Student: What chemical problem does this site pose? The target is restriction endonuclease subunit S from Mycoplasmoides pneumoniae, and the binder is a nanobody.

Target sequence: MKDICEASHGREINTKYLRENQGIYPVYSSATSNEGEMGRIKTYDFDGEYVTWTTRWSYAGSIYYRNGKFSASSNCGILKVLNKEINPKFLAYALKKEAKKFVNTTSAIPILRTQKVVEIPIDFPP

Starting nanobody: QLQLVESGGGLVQAGGSLRLSCTASGFPQYMGWFRQGPGKEREFVASIEMDEGDTYYADSVKGRFTISRDNAKNTLYLQMNSLKSEDTAVYYCATLPLDDDDDDDDLIPAYWGKGTRVTVSS

Predicted starting complex, target first:
Amino acid sequence: MKDICEASHGREINTKYLRENQGIYPVYSSATSNEGEMGRIKTYDFDGEYVTWTTRWSYAGSIYYRNGKFSASSNCGILKVLNKEINPKFLAYALKKEAKKFVNTTSAIPILRTQKVVEIPIDFPP
Amino acid sequence: QLQLVESGGGLVQAGGSLRLSCTASGFPQYMGWFRQGPGKEREFVASIEMDEGDTYYADSVKGRFTISRDNAKNTLYLQMNSLKSEDTAVYYCATLPLDDDDDDDDLIPAYWGKGTRVTVSS
């Protein structure tokens, strides 16, 4: 995984910020309703094809394919596929099967960290 | 300076219910309930993300306890149902610092309340 993807996480975006900066571009976070979308703002931090994962809480390890302009909160991780031969939609589909197994549940908050998500074994077809 | 004040503790019979409250002078993003039973170490009970409402529970309380918040009142709640004698403890609310870049997965609460005592009689 780490040879084919660059992984990062979002920034602090809370509901006060959403209320004060309402717009058309989605902000993804930890919610499972509305496919992780917590609201919409005037700006975007990402533009293109990405795979996102919920980094924390009861839905940590949830995987989504994203294509477009969006931002992410600190509860949302971002994978950029660097290898042009790898389909980001396939990566999202494959990760949906495996990611929950790698969530750390030994603390007060379940977490799937950036360093762990890039270590998930995925079999890519030739 | 953040101040946390718990209330709602008391004596209750097994099978009964009790609701704890925690009023905060500020409003941190992550909070939780912890408890310390007689002769035991402090243990995690439940946690919540105060803005979006995401929750997490210790296995021992799942299905019996519900953590919630009221942002208008800066108040954290713990609804405790189907209480057992094993739930007897001093209950603390606390803030939880959390950073995605932190390599240390242990969450150490930054601020604690003084606690409220819950006694469950047989």
């Amino acid at each position: 995984m780490k040879d084919i993807c660059e992984a990062s996480h979002g920034r602090e975006i809370n509901t006060k910020y959403l209320r004060e900066n309402q717009g058309i571009y989605p902000v993804y976070s930890s919610a499972t309703s509305n496919e992780g979308e917590m609201g919409r703002i005037k700006t975007y931090d990402f533009d293109g094809e990405y795979v996102t994962w919920t980094t924390r809480w009861s839905y940590a390890g949830s995987i989504y394919y994203r294509n477009g302009k969006f931002s992410a909160s600190s509860n949302c991780g971002i994978l950029k596929v660097l290898n042009k031969e790898i389909n980001p939609k396939f990566l999202a589909y494959a990760l949906k099967k495996e990611a929950k197994k790698f969530v750390n549940t030994t603390s007060a908050i379940p977490i799937l960290r950036t360093q762990k998500v890039v270590e998930i074994p995925i079999d890519f077809p030739p | 300076q953040l101040q946390l004040v718990e209330s709602g503790g008391g004596l209750v019979q097994a099978g009964g219910s009790l609701r704890l409250s925690c009023t905060a002078s500020g409003f941190p993003q992550y909070m939780g309930w912890f408890r310390q039973g007689p002769g035991k170490e402090r243990e995690f009970v439940a946690s919540i993300e105060m803005d979006e409402g995401d929750t997490y529970y210790a296995d021992s309380v799942k299905g019996r306890f519900t953590i919630s918040r009221d942002n208008a009142k800066n108040t954290l709640y713990l609804q405790m149902n189907s209480l057992k004698s094993e739930d007897t403890a001093v209950y603390y609310c606390a803030t939880l610092p959390l950073d995605d870049d932190d390599d240390d997965d242990d969450l150490i609460p930054a601020y604690w309340g003084k606690g409220t005592r819950v006694t469950v009689s047989s």

Tutor: The site is mostly loops, with a tryptophan and other hydrophobic groups set among polar and basic side chains. A binder must cover the greasy parts without leaving buried polar groups unpaired. Every structure and binding effect here is computed, not measured in a laboratory. Numbering is sequential along each chain and follows no antibody scheme. Each variant is made from, and compared with, the best design so far, the template.

Student: What is the verdict on I108V?

Tutor: Neutral, by prediction, so the template stays. Neither isoleucine nor the shorter valine at binder position 108 makes lasting contact with the target.

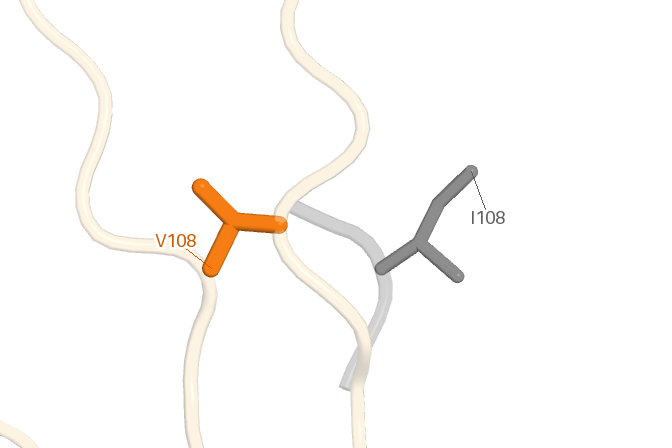
I108V, with the old side chain gray and the new one orange; target residues, blue in other close-ups, are too distant to be drawn. Dashes in these pictures mark polar contacts in a single prediction; only those that persist from model to model count as bonds in the text.

Student: Is I48L with E49K cause for worry or for hope?

Tutor: Worry, as binding is predicted to worsen. In the template, Ile48 only grazes the target's Trp57, while Glu49 rests against it. The variant cannot be placed reliably on the target. Reversing a charge at the interface may be responsible, but the two substitutions cannot be separated.

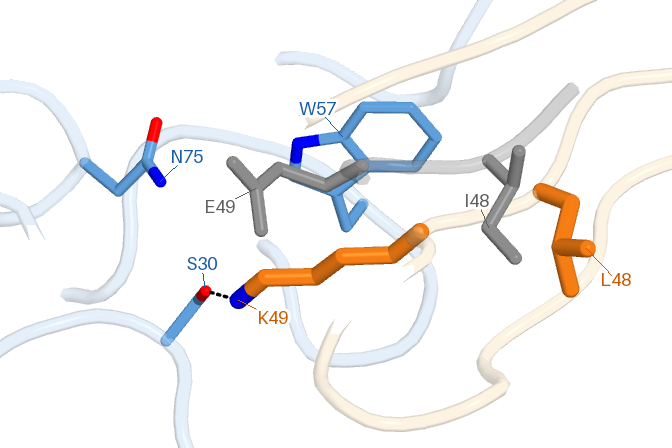
I48L and E49K, with target residues Ser30, Trp57 and Asn75.

Student: Does binding get better or worse with D51A?

Tutor: Worse, the prediction says. The binder's Asp51 lies against the target's Asn14 and Thr15, hydrogen bonding to both the side chain and backbone of Thr15. Alanine's methyl group can make neither bond, which may be why no dependable complex emerges.

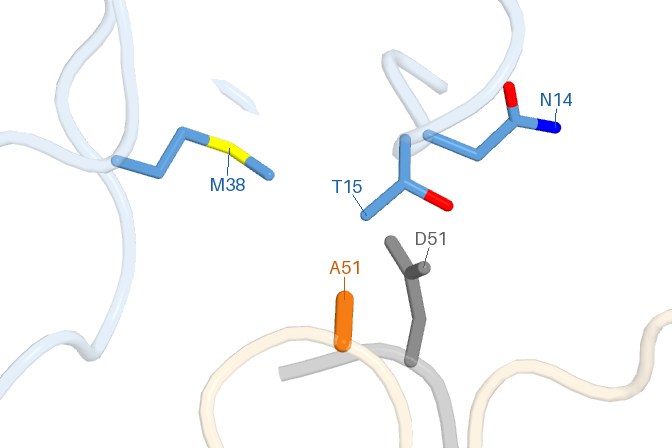
D51A, with target residues Asn14, Thr15 and Met38.

Student: Does I48Y gain or lose affinity?

Tutor: It loses predicted affinity, and its binding position becomes uncertain. The faint contact between the binder's Ile48 and the target's Trp57 hardly explains this. Perhaps a bulky tyrosine disturbs the nanobody's own packing.

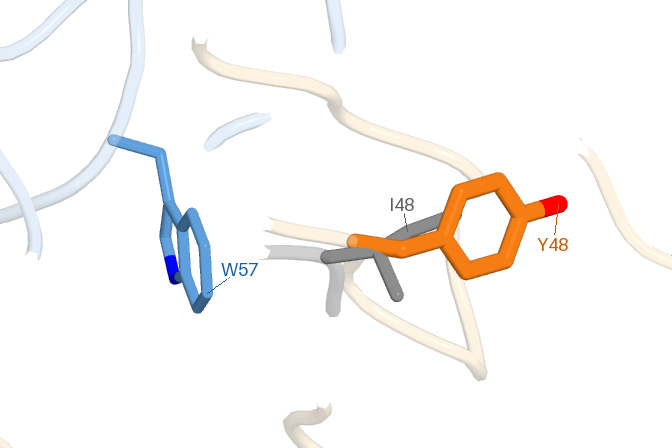
I48Y, with target residue Trp57.

Student: If D102W were built, would it beat the template?

Tutor: Probably not; they are predicted to be even. The binder's Asp102 only brushes the target's Arg113. Tryptophan instead leans on the target's Arg56, but the binder's Ser47 loses its packing against the target's Trp57. The gain and loss may cancel, and Asp102 stays.

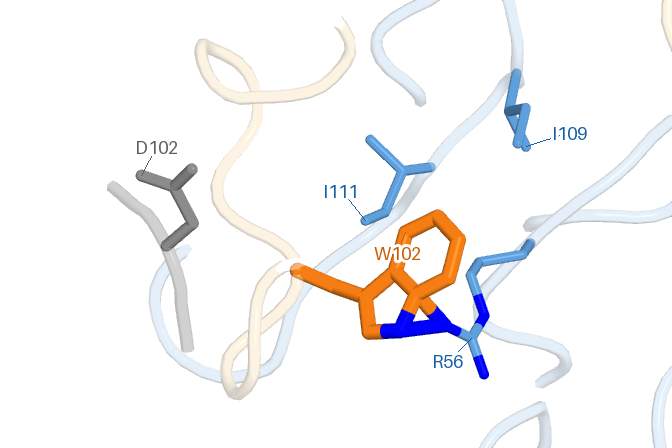
D102W, with target residues Arg56, Ile109 and Ile111.

Student: What happens to binding with D51P?

Tutor: It is expected to decrease, and the complex is again poorly defined. Proline restricts the backbone and, like alanine, lacks the carboxylate that bonds to the target's Thr15. That shared loss suggests these hydrogen bonds matter.

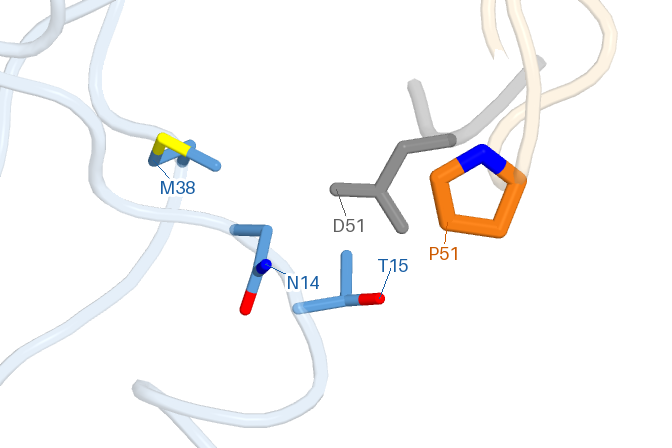
D51P, with target residues Asn14, Thr15 and Met38.

Student: And the verdict on D100G?

Tutor: Neutral in the prediction, so it is not kept. The binder's Asp100 touches the target's His9 and forms a salt bridge with its Arg56. Glycine gives up both, while the binder's Asp104 settles against the target's Arg113. The salt bridge seems dispensable, perhaps because this acidic loop has other ways to meet basic residues.

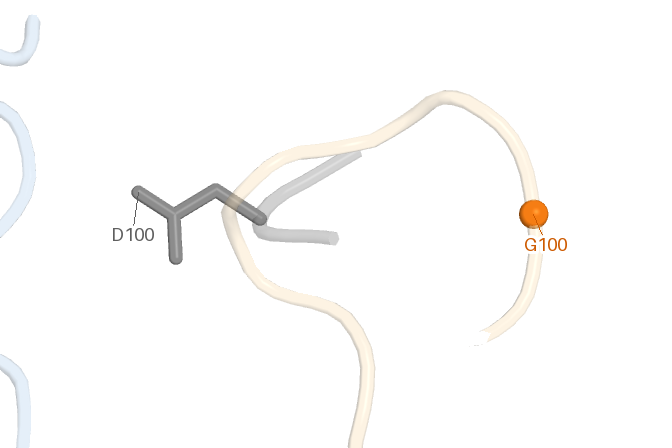
D100G, with no target residue near enough to be drawn.

Student: Should Y56M worry me or reassure me?

Tutor: It should worry you, since predicted binding worsens. The binder's Tyr56 fits against the target's Trp57, Ala108 and Pro110 and hydrogen bonds to the backbone of its Thr105. With methionine, no trustworthy arrangement appears. A flexible hydrophobic chain may be a poor substitute for one that both packs and bonds.

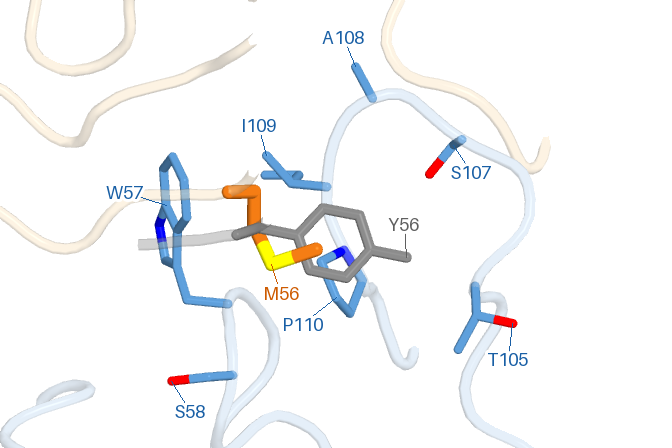
Y56M, with target residues including Trp57, Thr105, Ala108 and Pro110.

Student: Is binding better or worse with Y56T?

Tutor: Worse, as modelled, and again the nanobody's placement is unclear. Threonine has a hydroxyl, but on a short, branched side chain that probably cannot reach the target backbone as tyrosine does.

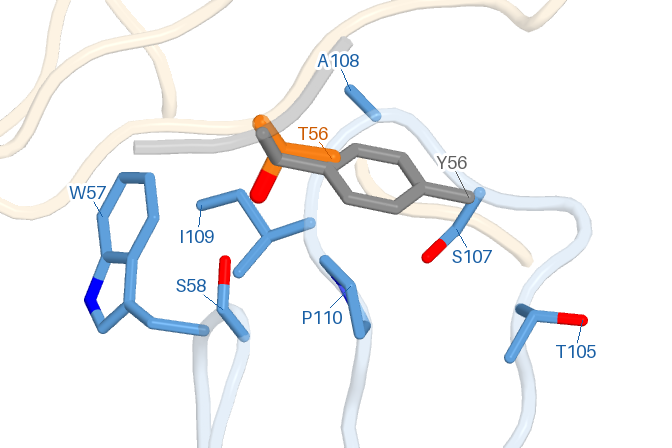
Y56T, with target residues including Trp57, Thr105, Ala108 and Pro110.

Student: Does D54H gain or lose affinity?

Tutor: It gains a great deal of predicted affinity and becomes the template. The binder's Asp54 hydrogen bonds to the target's Ser30 and contacts its Trp57. Histidine keeps both interactions and also packs against Ser30. That small addition may matter less than removing a negative charge, which is costly to strip of water beside a tryptophan.

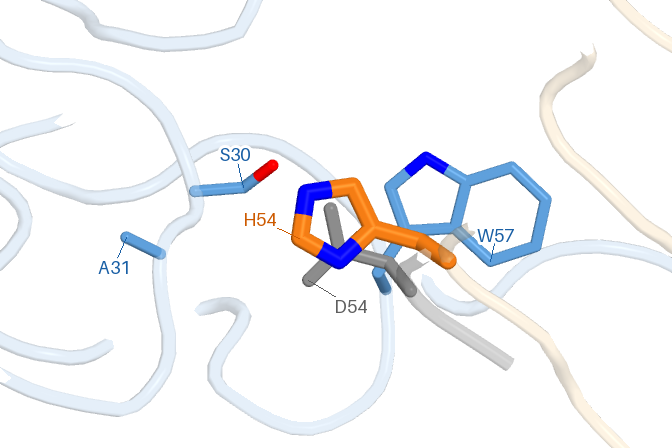
D54H, with target residues Ser30, Ala31 and Trp57.

Student: Would Y56M with D101S beat this template?

Tutor: Probably not; it is predicted to fall short. The binder's Met56 still meets the target's Trp57 and Pro110 but loses tyrosine's contact with Ala108. The binder's Asp101 has no stable partner in this template, and serine merely skims the target's Arg113. Methionine is the likelier cause, given its earlier result alone.

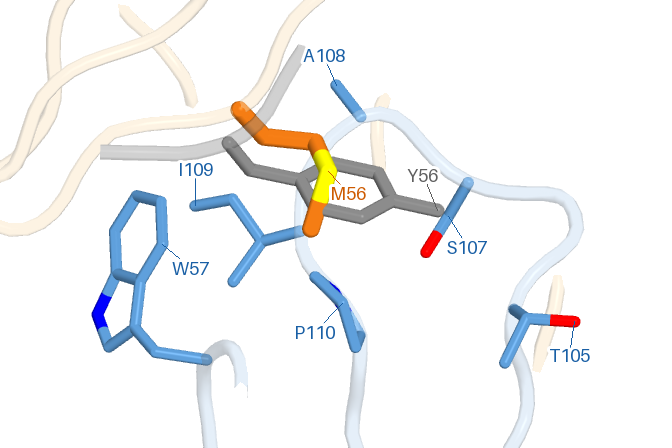
Y56M, with target residues including Trp57, Ala108 and Pro110.

Student: What happens if S47Y and Y56L come together?

Tutor: Predicted binding drops sharply, with no reliable bound structure. The binder's Ser47 sits against the target's Trp57 and hydrogen bonds to the backbone of its Ala108, and the binder's Tyr56 touches both residues. Tyrosine at 47 may crowd this space, and leucine at 56 offers no polar group. Either or both could be responsible.

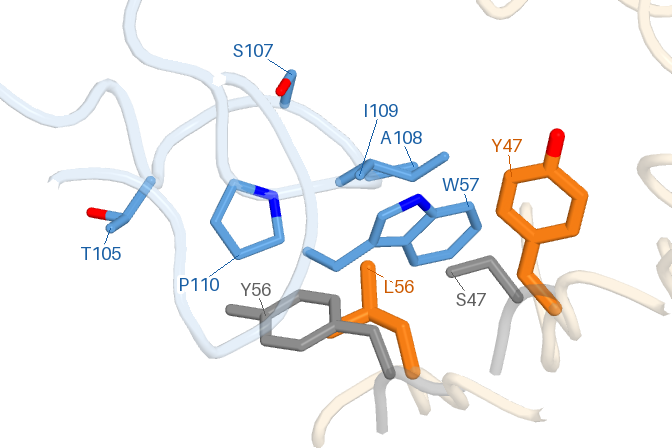
S47Y and Y56L, with target residues including Trp57, Ala108 and Pro110.

Student: What is the verdict on E49D?

Tutor: Beneficial, by prediction, and it joins His54 in the template. The binder's Asp49 keeps glutamate's contact with the target's Trp57 and adds a hydrogen bond to its Asn75, as does the binder's Glu52. The target's Arg56 gains contact with the binder's Tyr30, while the binder's Leu98 trades packing against that arginine for a backbone hydrogen bond. The same charge on a shorter side chain seems to fit this polar network better.

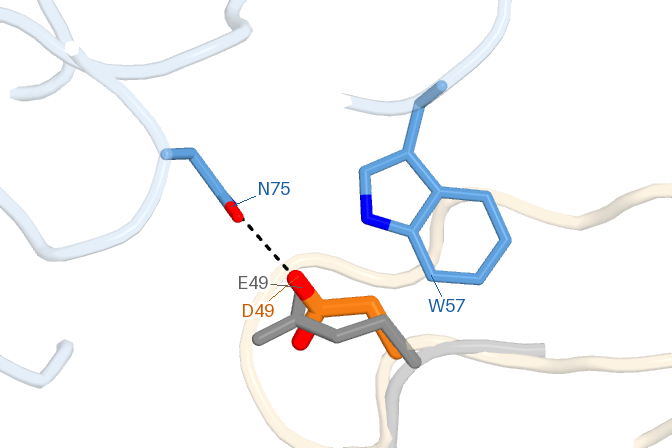
E49D, with target residues Trp57 and Asn75.

Student: Should I be hopeful or uneasy about E52T?

Tutor: Uneasy, as binding is predicted to weaken. The binder's Glu52 hydrogen bonds to the target's Ser29 and Asn75 and lies against its Met38. Threonine retains only a light touch on Met38, and the bond from the binder's Asp49 to Asn75 also disappears. Backbone bonds shift in the binder's acidic loop, apparently without compensating. Glutamate's reach probably supports the network.

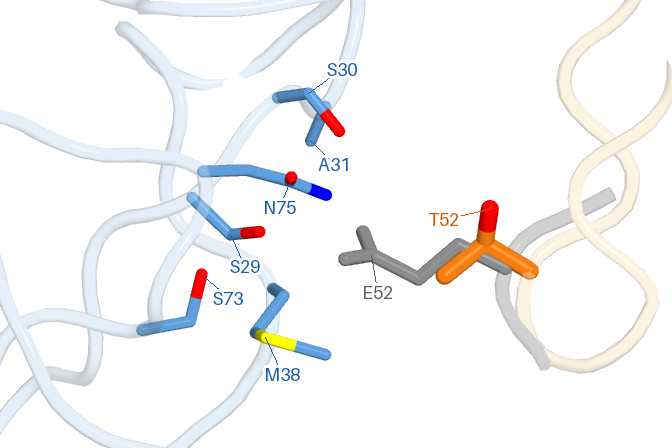
E52T, with target residues including Ser29, Met38 and Asn75.

Student: Does binding to the target get weaker or stronger with the H54V variant?

Tutor: Far weaker, according to the prediction. Valine still meets the target's Trp57 but loses histidine's hydrogen bonds to the side chain and backbone of the target's Ser30. The binder's Glu52 picks up a bond to Ser30, while its Leu98 and Leu107 lose backbone bonds to the target. A branched, wholly nonpolar group may suit this polar edge badly.

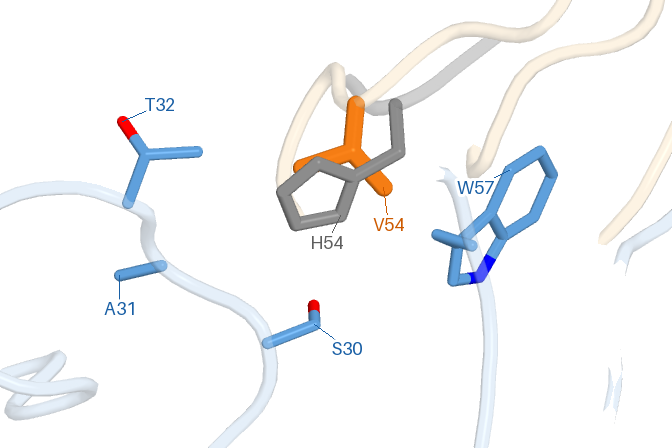
H54V, with target residues Ser30, Ala31, Thr32 and Trp57.

Student: Does L107N gain or lose affinity?

Tutor: Neither; predicted affinity is about the same, so leucine stays. The binder's Leu107 rests on the target's Ile109 and bonds through its own backbone to the target's Ser107. Asparagine makes only glancing contacts there, so leucine's interactions appear not to be essential.

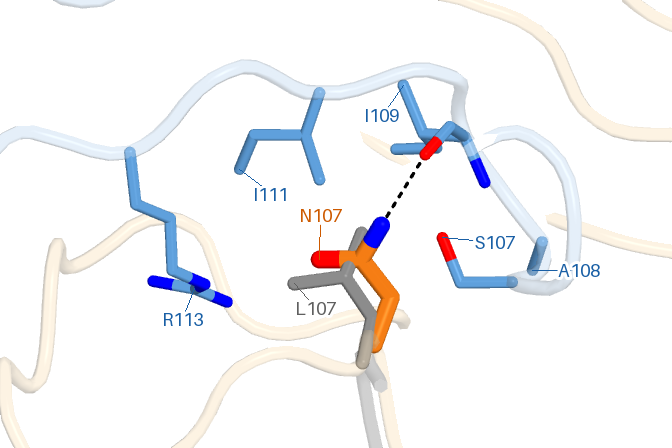
L107N, with target residues including Ser107, Ala108, Ile109 and Arg113.

Student: Would Y56N with L107V beat the template?

Tutor: Yes, it is predicted to, and both substitutions are carried forward. The binder's Asn56 keeps contact with the target's Trp57 and Pro110, and hydrogen bonds to the target backbone at Ala108 instead of Thr105. The binder's Val107 keeps the backbone bond to the target's Ser107 and touches its Ile111 as well as Ile109.

Nearby, the binder's Asp103 gains a hydrogen bond to the target's Gln115, and the binder's Asp105 meets the target's Asn104 and forms a salt bridge with its Lys116. Neither substitution can take the credit alone, but position 56 evidently can do without a ring in this setting.

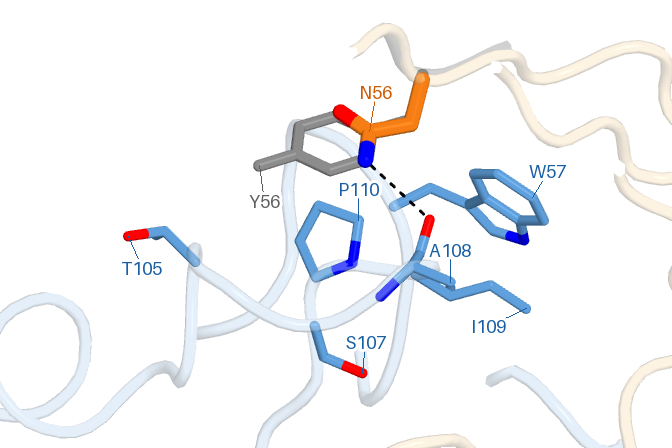
Y56N, with target residues including Trp57, Thr105, Ala108 and Pro110.

Student: What happens to binding with H54S?

Tutor: It is predicted to stay put, so His54 remains. Serine keeps the contact with the target's Trp57 but loses those with its Ser30. Bonding to Ser30 therefore cannot alone explain this position: aspartate has the bond and fares poorly, while serine manages without it. Although the templates differ, a preference for polar, largely uncharged side chains would fit all four residues, valine included.

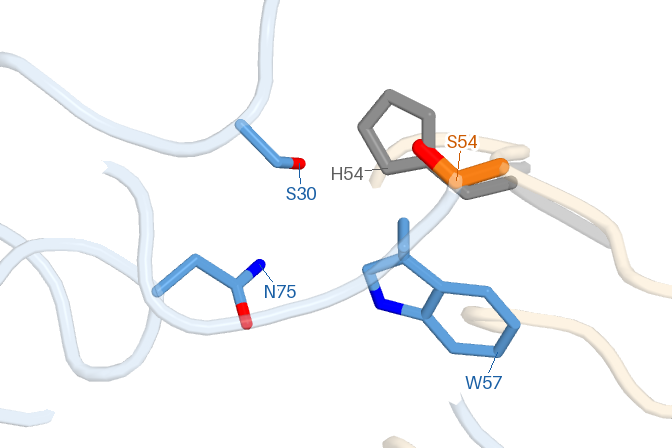
H54S, with target residues Ser30, Trp57 and Asn75.

Student: Which design comes out best overall?

Tutor: The one carrying E49D, D54H, Y56N and L107V, which is predicted to bind far better than the start.

Its sequence is: QLQLVESGGGLVQAGGSLRLSCTASGFPQYMGWFRQGPGKEREFVASIDMDEGHTNYADSVKGRFTISRDNAKNTLYLQMNSLKSEDTAVYYCATLPLDDDDDDDDVIPAYWGKGTRVTVSS

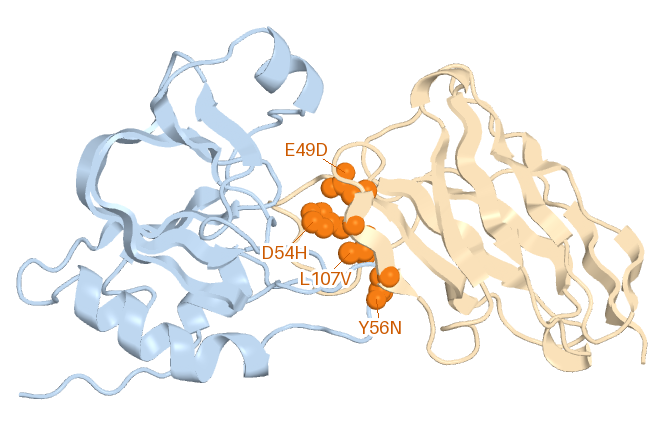
The final complex, with the target pale blue, the binder pale orange and the side chains that differ from the start as orange spheres.

Student: So what does this target want from a binder?

Tutor: The predictions favor surrounding the target's Trp57 with side chains that pack against it while hydrogen bonding to nearby groups. The binder's Tyr30, Ser47, Asp49, His54 and Asn56 all do both. The predictions also favor carboxylates of suitable length on the binder: aspartate at 49 for the target's Asn75, aspartate at 51 for its Thr15, and glutamate at 52 for its Ser29 and Asn75.

Binder position 54 is predicted to do best with histidine or serine. Position 56 seems to need a side chain able to bond to the target backbone, either tyrosine or, alongside Val107, asparagine. The binder's Phe44, Leu96 and Val107 cover the target's hydrophobic stretch from Ala108 to Ile111, although position 107 also tolerates asparagine. The substitutions at binder positions 100, 102 and 108 make little predicted difference.

The predictions argue against removing the binder's carboxylates at 51 and 52, and against tyrosine at 48, aspartate or valine at 54, and methionine or threonine at 56. They also disfavor I48L with E49K and, strongly, S47Y with Y56L, though only as pairs.